RyR domain-containing protein (Bacillota): minibinder design notes

Target, RyR domain-containing protein from Bacillota, possibly one domain of a longer protein: MKYTPNPMQTNDITLSDDLVALTELIAANVHDVWAAGRIKEGWTYGEVKDTEKKTTPCLVPYDELPESEKEYDRNTAIETLKLITKLGYKITRKDIEA
Starting minibinder: SEERLAELLLEMLANAEDKEKVKEIAKEFAREAKRLYGGGPELDRYLRLFYRGALRVKERKGRIPTPEELRRYVRIFRDAYRAAQQ

This is the structural model for those sequences.
């Protein structure tokens, strides 16, 4: 049986410029959260991904990731924000409420 | 002042094709941000990430953001950086 991903369609959602401006910061933070979790579990950097040795080439700073890996993080950030919006929520800044 | 930061962001976006010029302006942005919000080990990193985000907005819109938009982006940077200092 072949897994076929079917994410919710969000192409009808347009994010504000404010949220688009945050894309790189969110993507970098997504990576850091993942990396911190791996490190806590005993993973280390290795040129070859090896589940038995717990090594991965992605345990580097976000800035040192290949663009293809950064793009996964960017897409995760964007699509998460779009999904929240599609499901009926608004994302607003705190200083607007104060 | 945050108005000065917005002016420096404008200059970086206007000179985006000249990376040496952007680096020079970014140093002045970092000095002003340090004066306003305090220094810290993450300042240069957050500036880089923020600038890339602002550049993405410029590219998506096909124009340099307005002064009002730039002031708003500076406040976004401020809030992100302050959160990182905590």
């Amino acid at each position: 049986m072949k897994y076929t991903p079917n994410p919710m369609q969000t192409n009808d959602i347009t994010l504000s410029d404010d949220l688009v401006a945050l894309t790189e910061l969110i993507a970098a933070n997504v990576h850091d959260v993942w990396a911190a979790g791996r490190i806590k579990e005993g993973w280390t950097y290795g040129e070859v991904k090896d589940t038995e040795k717990k090594t991965t080439p992605c345990l580097v700073p976000y800035d040192e990731l290949p663009e293809s890996e950064k793009e996964y993080d960017r897409n995760t950030a964007i699509e998460t924000l779009k999904l929240i919006t599609k499901l009926g929520y608004k994302i607003t800044r705190k200083d607007i409420e104060a | 002042s945050e108005e000065r930061l917005a002016e420096l962001l404008l200059e970086m976006l206007a000179n985006a094709e000249d990376k040496e010029k952007v680096k020079e302006i970014a140093k002045e942005f970092a000095r002003e941000a340090k004066r306003l919000y305090g220094g810290g080990p993450e300042l240069d990193r957050y500036l880089r990430l923020f600038y890339r985000g602002a550049l993405r907005v410029k590219e998506r819109k096909g124009r340099i953001p307005t002064p009002e938009e730039l002031r708003r982006y500076v406040r976004i940077f401020r809030d992100a950086y302050r959160a990182a200092q905590q």

Every structure here is a computer model, and every effect on binding is a computational call drawn from how a structure prediction model rated the interface; nothing has been measured, and whether any of these designs really binds is unknown.

1. Arg56→Asn/Lys61→Asn. Both residues sit on the binder's helix 3. In the starting design, Arg56 packs against the target's Val20 and Thr23 with its positive charge close to the target's Arg74, while Lys61 packs on Asp17 and forms a salt bridge with it. Predicted affinity hardly changes, so the starting design stays the best design so far. Asn56 keeps only light contact with Val20, Thr23 and Glu24, and Asn61 hydrogen-bonds to Asp17. Binder Arg52 loses its salt bridge with target Asp63 and now lies near Arg74. Relief from the Arg56–Arg74 repulsion may offset the lost charge pairs.

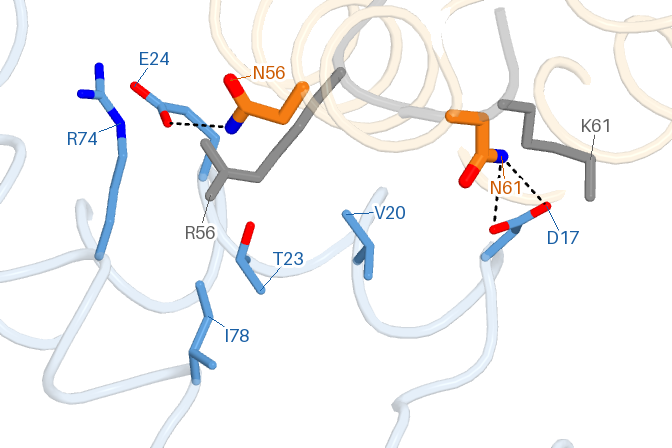
Close-up of Arg56→Asn/Lys61→Asn, with the old side chains in gray, the new ones in orange and the target's residues, including Asp17, Val20, Thr23 and Arg74, in blue. In every panel, a dashed line is a polar contact in that particular model; only those that persist from model to model count as bonds in the text.

2. Arg56→Trp/Arg75→Glu. Arg56 is the same helix 3 residue, touching target Val20 and Thr23 near Arg74. Arg75, on the binder's helix 4, has its positive charge close to that of the target's Arg93. This design comes out far behind in the prediction, and the starting design is kept. The model does not place the variant reliably, so its new contacts cannot be read. Glu75 should in principle suit Arg93, which makes the bulky Trp56 the likelier problem, but the pair does not separate the two.

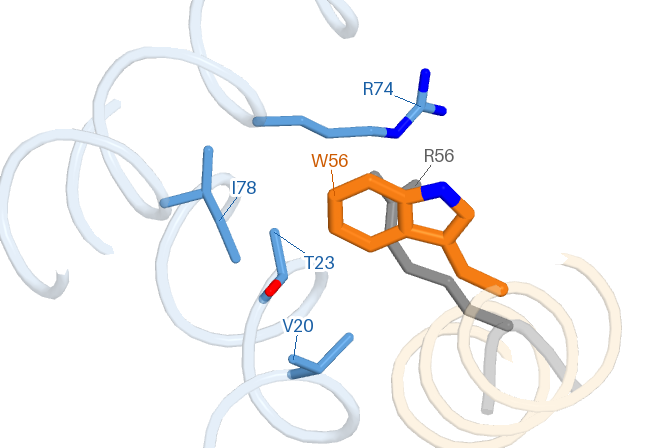
Close-up of Arg56→Trp beside the target's Val20, Thr23 and Arg74.

3. Arg60→Pro/Arg72→His. On helix 3, Arg60 forms a salt bridge with the target's Asp17, hydrogen-bonds to the backbone of Leu15 and packs on Val20. On helix 4, Arg72 packs on Asp18 and pairs with its charge. Predicted affinity decreases, and the starting design remains the best so far. With no trustworthy placement of the variant, the contacts are silent on why. Proline has no charge to offer Asp17 and tends to disrupt helices, and histidine is a weaker positive partner than arginine; either could contribute.

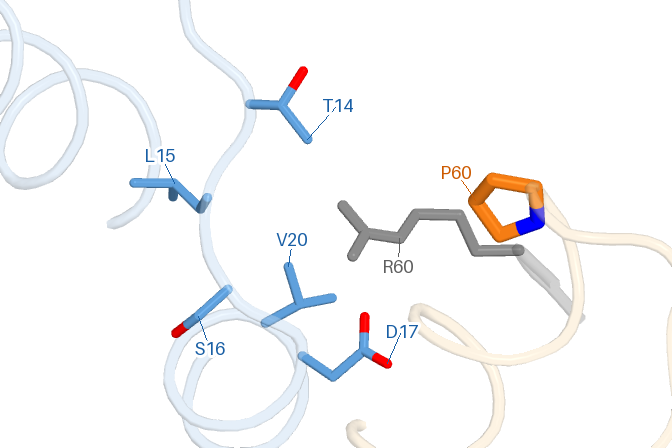
Close-up of Arg60→Pro near the target's Leu15, Asp17 and Val20.

4. Arg72→Glu/Ile76→Tyr. Both positions are on helix 4. Arg72 pairs with the target's Asp18, and Ile76 packs on Asp18 and Leu22. The double mutant falls behind in the prediction and is not carried forward. Its modelled position is too uncertain to list contacts. Glu72 would set a negative charge against Asp18, a plausible cause of the loss, though the larger, more polar Tyr76 may share in it.

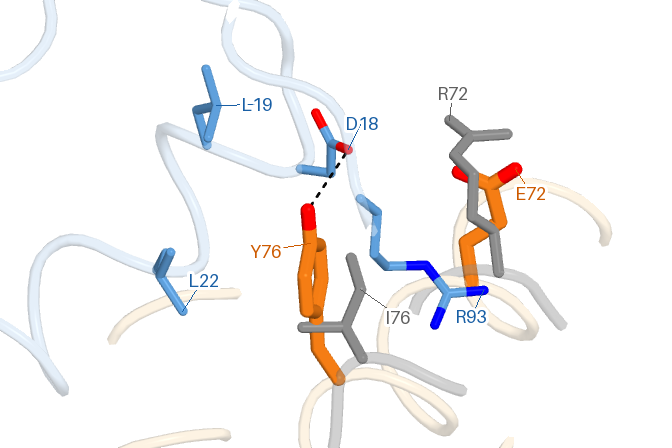
Close-up of Arg72→Glu/Ile76→Tyr near the target's Asp18, Leu22 and Arg93.

5. Arg52→Lys/Val57→Arg. On helix 3, Arg52 packs on the target's Glu24 and forms a salt bridge with Asp63. Val57 packs on Asp17, Val20 and Ala21. Predicted affinity drops sharply, leaving the starting design in place. Again the model gives no dependable pose to inspect. Lysine keeps the positive charge at 52, so the likelier fault is the long, charged Arg57 in a spot where a small greasy side chain meets Val20 and Ala21. That remains an inference, since the two mutations came together.

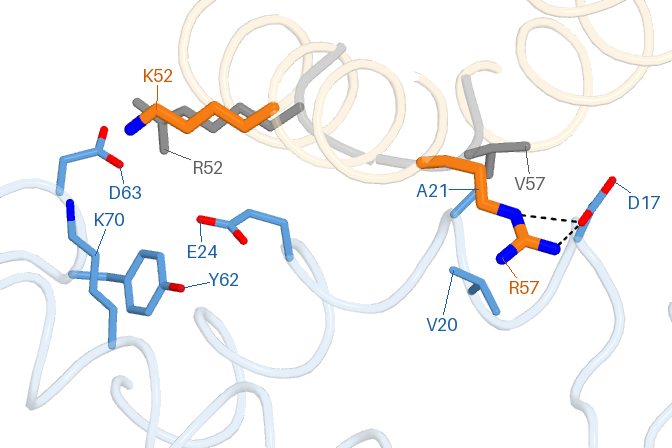
Close-up of Arg52→Lys/Val57→Arg near the target's Val20, Ala21, Glu24 and Asp63.

6. Lys34→Arg. This residue is on the binder's helix 2 and has no lasting contact with the target. The prediction scarcely moves, and the starting design stays the reference. Arg34 does not reach the target either. One positive side chain replaces another away from the interface, which fits the flat result.

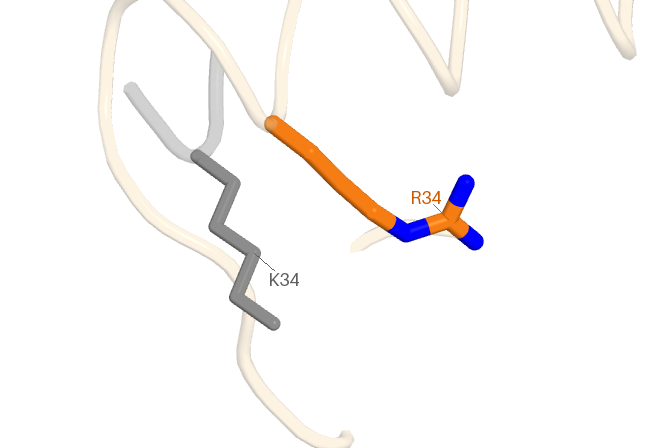
Close-up of Lys34→Arg, with no target residue close enough to be drawn.

7. Lys61→Arg/Ile76→Leu. Lys61 on helix 3 packs on the target's Asp17 and pairs with its charge; Ile76 on helix 4 packs on Asp18 and Leu22. In the prediction this design is about level with the starting design, which is retained. Arg61 keeps both the packing and the salt bridge with Asp17. Leu76 still packs on Asp18 but trades Leu22 for Arg93. Both mutations are conservative, in charge at 61 and in greasiness at 76, which probably explains the small effect.

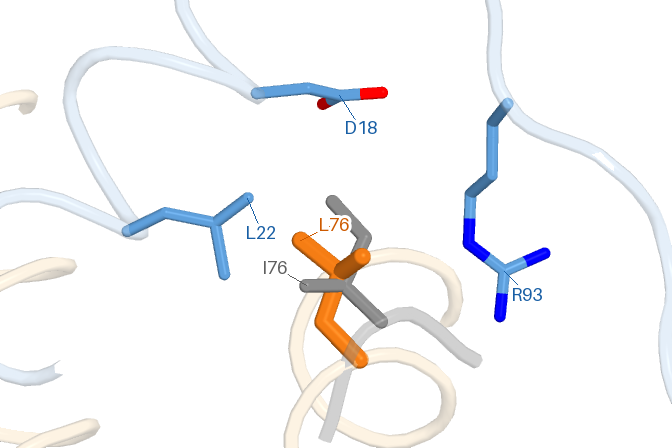
Close-up of Ile76→Leu near the target's Asp18, Leu22 and Arg93.

8. Glu59→Lys/Ile76→Val. Glu59, on helix 3, has no steady contact with the target, while Ile76 on helix 4 packs on Asp18 and Leu22. Predicted affinity increases, and this becomes the best design so far, so Lys59 and Val76 are carried forward. Lys59 still makes no steady contact. Val76 keeps Asp18 and Leu22 and adds Arg93, and the binder's Tyr73 gains a hydrogen bond to Asp17. The smaller Val76 may fit better, and a positive residue at 59 may suit a target surface rich in acids; the two effects are not separated.

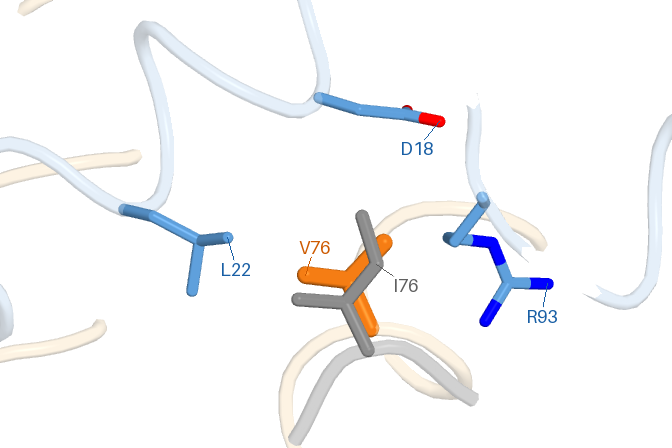
Close-up of Ile76→Val near the target's Asp18, Leu22 and Arg93.

9. Leu49→Ala/Arg72→Gly. In the middle of helix 3, Leu49 packs on the target's Glu24, Leu25, Ala28 and Tyr62. Arg72 on helix 4 forms a salt bridge with Asp18. The design comes out far behind in the prediction, and the best design so far is unchanged. Ala49 reaches only Glu24 and Leu25, and Gly72 has no steady contact. The likely cost is lost greasy contact, a lost charge pair, or both.

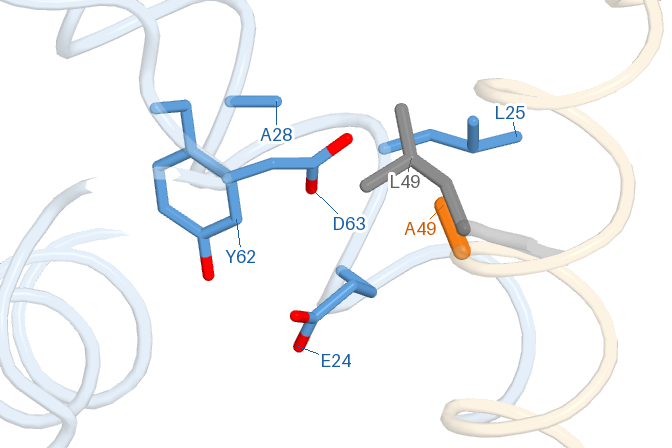
Close-up of Leu49→Ala near the target's Glu24, Leu25, Ala28 and Tyr62.

10. Lys61→Asn. Here the helix 3 lysine, which packs on the target's Asp17 and forms a salt bridge with it, is changed alone. Predicted affinity decreases, and Lys61 is kept. Asn61 hydrogen-bonds to Asp17, but Tyr73 loses its own contacts with Asp17 and moves onto Ala21, and Val76 no longer packs on Asp18. The missing positive charge is a reasonable explanation. The same mutation cost little beside Asn56 in the starting design, so its effect seems to depend on its surroundings.

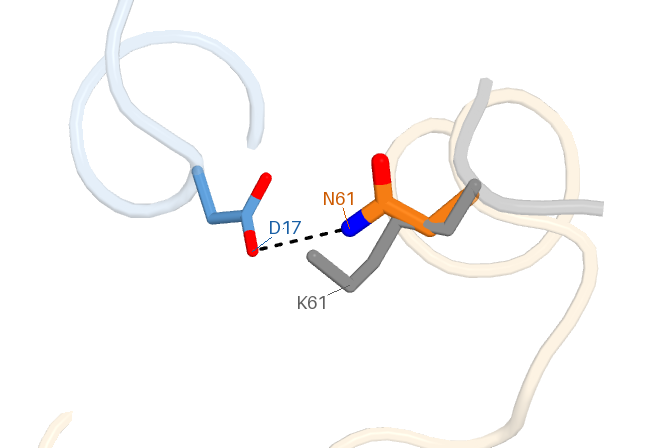
Close-up of Lys61→Asn beside the target's Asp17.

11. Arg56→Leu. Arg56 packs on the target's Val20 and Thr23, with Arg74's like charge nearby. The outcome is close to a tie in the prediction, so the best design so far keeps its arginine. Leu56 holds the contacts with Val20 and Thr23, while Arg52 loses its salt bridge with Asp63. Easing the repulsion with Arg74 may balance that loss.

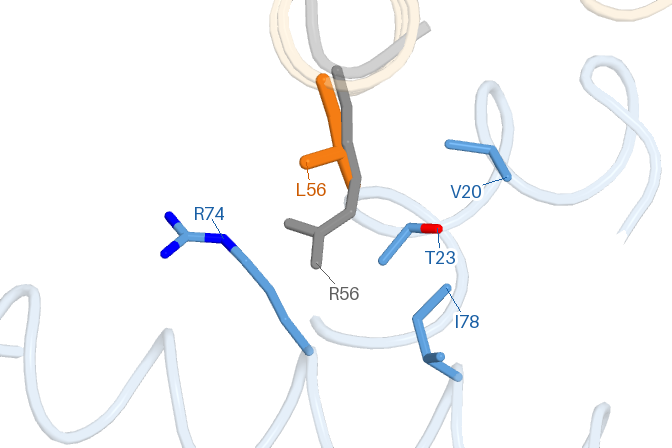
Close-up of Arg56→Leu near the target's Val20, Thr23 and Arg74.

12. Leu49→Lys/Val76→Leu. Leu49 packs on the target's Glu24, Leu25, Ala28 and Tyr62; Val76 packs on Asp18, Leu22 and Arg93. Predicted affinity falls by a large margin, and neither mutation is kept. Lys49 touches the same four residues and even adds a salt bridge with Asp63. Elsewhere, though, Arg45 loses its salt bridge with Asp32, Arg52 loses its own with Asp63, and Tyr73 loses its hydrogen bond to Asp17. Leu76 no longer packs on Leu22. A charged side chain probably sits poorly among Leu25, Ala28 and Tyr62, whatever new pair it forms.

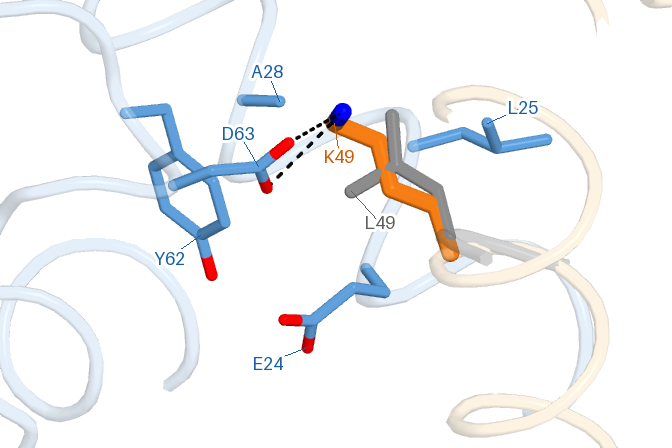
Close-up of Leu49→Lys near the target's Leu25, Ala28, Tyr62 and Asp63.

13. Leu49→Gly/Phe50→Arg. These are neighbors on helix 3. Leu49 packs on the target's Glu24, Leu25, Ala28 and Tyr62, whereas Phe50 has only a marginal contact with Ala21. This design lands far behind in the prediction, and the best design so far stands. The variant's placement is too unsure for a contact comparison. Glycine removes the whole greasy side chain at 49, and arginine replaces an aromatic ring with a charge at 50; either may be to blame.

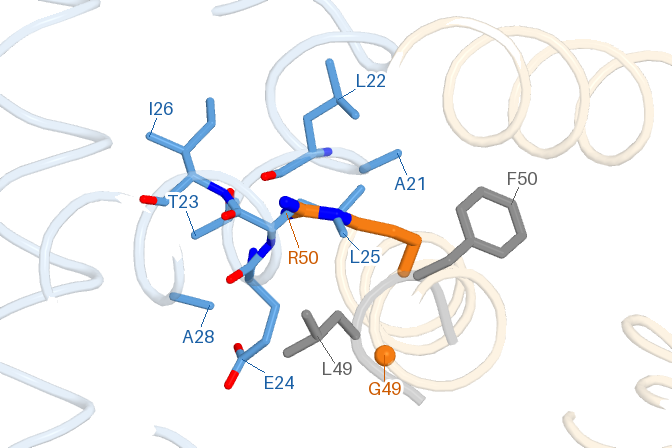
Close-up of Leu49→Gly/Phe50→Arg, with the variant laid onto the earlier design's pose, near the target's Ala21, Glu24, Leu25 and Ala28.

14. Leu70→Met. Leu70 is on helix 4 and makes no steady contact with the target. The mutant comes out ahead in the prediction and becomes the best design so far, with Met70 added to Lys59 and Val76. Met70 does not touch the target either. Instead, Phe50 now packs on Leu25 and Phe77 on Ala21, while Arg75 is no longer crowded against Arg93. The benefit therefore looks indirect, perhaps through a slightly different fit within the binder, but the contacts do not show how.

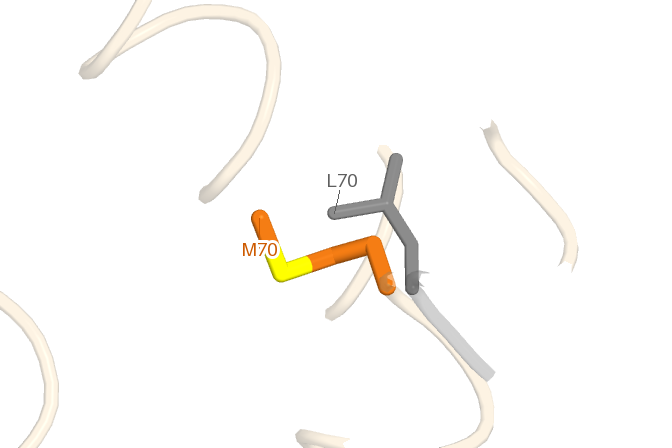
Close-up of Leu70→Met, with no target residue close enough to be drawn.

15. Leu10→Arg/Lys61→Asn. Leu10, on helix 1, has no steady contact with the target; Lys61 packs on Asp17 and pairs with its charge. Predicted affinity is much lower, and the best design so far is unchanged. Arg10 stays clear of the target, and Asn61 hydrogen-bonds to Asp17. Phe50 loses Leu25, Arg60 loses Val20, Phe77 loses Ala21, and Arg78 comes near the like-charged Arg93. Asn61 alone lowered the prediction earlier, and a charge replacing greasy Leu10 may add to the harm, though Arg10 is not tried by itself.

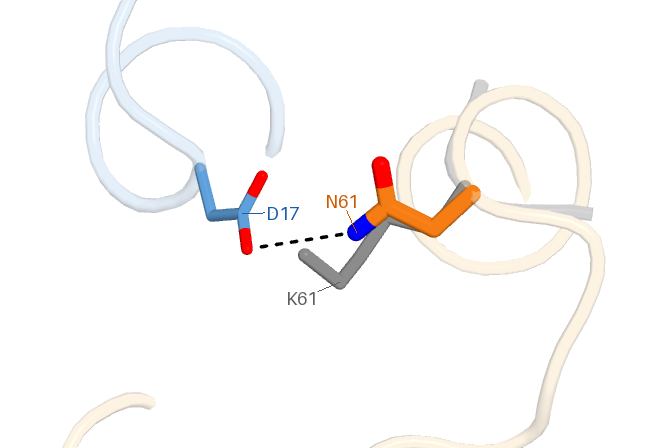
Close-up of Lys61→Asn beside the target's Asp17.

16. Arg56→Trp. In the best design so far, Arg56 packs on the target's Val20 and Thr23. Changed alone, it puts the design far behind in the prediction, and Arg56 stays. The model offers no reliable pose for the mutant. Leucine was tolerated here, so greasiness alone is not an obvious problem; the sheer size of tryptophan may be.

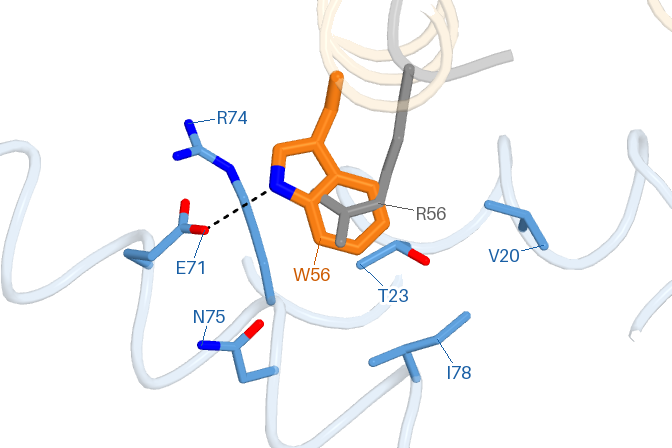
Close-up of Arg56→Trp near the target's Val20, Thr23 and Arg74.

17. Ala54→Leu/Arg56→Trp. Ala54, also on helix 3, only grazes the target's Ala21, and Arg56 packs on Val20 and Thr23. The pair comes out ahead in the prediction and is the new best design so far, carrying Leu54 and Trp56 forward. Leu54 still only brushes Ala21. Trp56 packs on Thr23, Glu24 and Arg74 and hydrogen-bonds to Glu24. There are losses too: Phe50 leaves Leu25, Arg60 leaves Val20, and Asp79 now lies near the like-charged Asp95. Since Trp56 alone did badly in the same design, Leu54 appears to make it workable, perhaps by filling space beside it. Leu54 alone is untested.

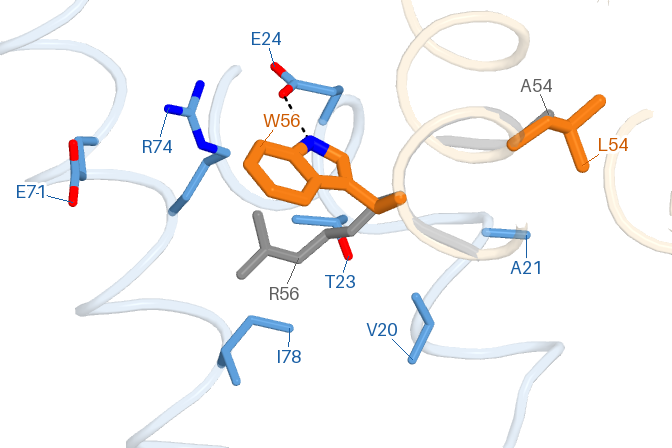
Close-up of Ala54→Leu/Arg56→Trp near the target's Ala21, Thr23, Glu24 and Arg74.

18. Phe50→Leu. Phe50 makes only slight contact with the target's Ala21. Even so, predicted affinity decreases greatly, and the phenylalanine is retained. Leu50 touches Ala21 just as lightly, and Trp56 stops packing on Thr23. Losing the larger aromatic ring may disturb the binder's own packing, but the contacts alone do not account for so large a drop.

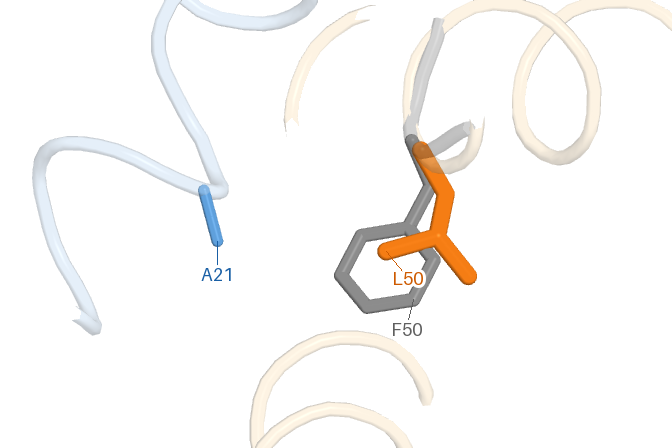
Close-up of Phe50→Leu beside the target's Ala21.

19. Arg75→Tyr/Asp79→Gln. Both lie on helix 4. Arg75 has only a faint contact with the target's Arg93, while Asp79 forms a salt bridge with Arg93 and sits near the like-charged Asp95. The design comes out behind in the prediction, so neither mutation is kept. Yet contacts increase: Tyr75 hydrogen-bonds to Asp95, Gln79 packs on Arg93, Asp95 and Ile96 and hydrogen-bonds to the backbone of Ile96, and Arg60 packs on Val20. Neutral glutamine cannot replace the salt bridge with Arg93, which may outweigh those gains.

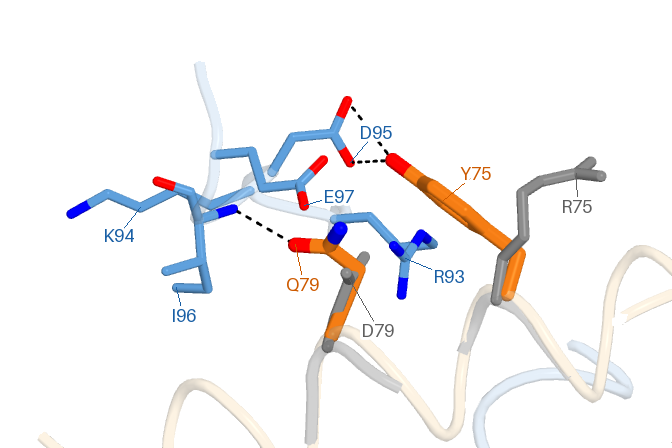
Close-up of Arg75→Tyr/Asp79→Gln near the target's Arg93, Asp95 and Ile96.

The best design overall is the one from paragraph 17, with Ala54→Leu, Arg56→Trp, Glu59→Lys, Leu70→Met and Ile76→Val relative to the start. Its predicted affinity is far better than the starting design's, and its interface is modelled with confidence.

Best minibinder: SEERLAELLLEMLANAEDKEKVKEIAKEFAREAKRLYGGGPELDRYLRLFYRGLLWVKKRKGRIPTPEEMRRYVRVFRDAYRAAQQ

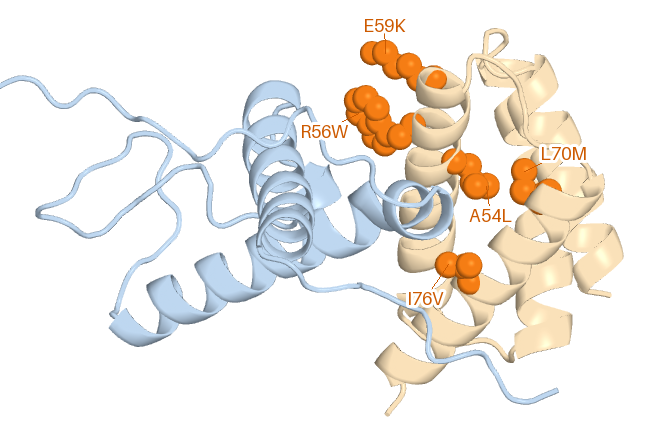
The whole final complex, with the target in pale blue, the binder in pale orange and the side chains that differ from the start as orange spheres.

What this target wants from a binder

The predictions favor a helix 3 that places greasy side chains among positive ones. Position 49 carries the center: leucine meets the target's Leu25, Ala28 and Tyr62, and every design with alanine, lysine or glycine there fell far behind, though always with a second mutation. Valine at 57 suits Val20 and Ala21; arginine there came with a large predicted loss, again in a pair. Phenylalanine at 50 is worth keeping despite its slight contact.

Around this core, the target's acids call for positive partners. In the final model, Arg45 pairs with Asp32, Arg48 with Asp63, Arg52 with Glu24 and Asp63, Arg60 and Lys61 with Asp17, and Arg72 with Asp18. At 61, lysine or arginine looks safer than asparagine, which was neutral once and unfavorable in later designs. The losses at 60 and 72 point the same way but came from pairs. Near the target's Arg93, a negative residue at 79 seems preferable to a neutral one, with the same caution.

At 76, a small greasy residue is the best guess: valine was in an improved design, leucine in a neutral one and a poor one, tyrosine in a poor one. Position 56 depends on its neighbors, since asparagine and leucine were tolerated and tryptophan was predicted to help only with leucine at 54.

The things to avoid are charges in the greasy center, lost positive charges facing Asp17 and Asp18, and a bulky ring without room made for it. Extra contacts are no guarantee of a better prediction, and a residue that never touches the target, such as Met70, can still matter.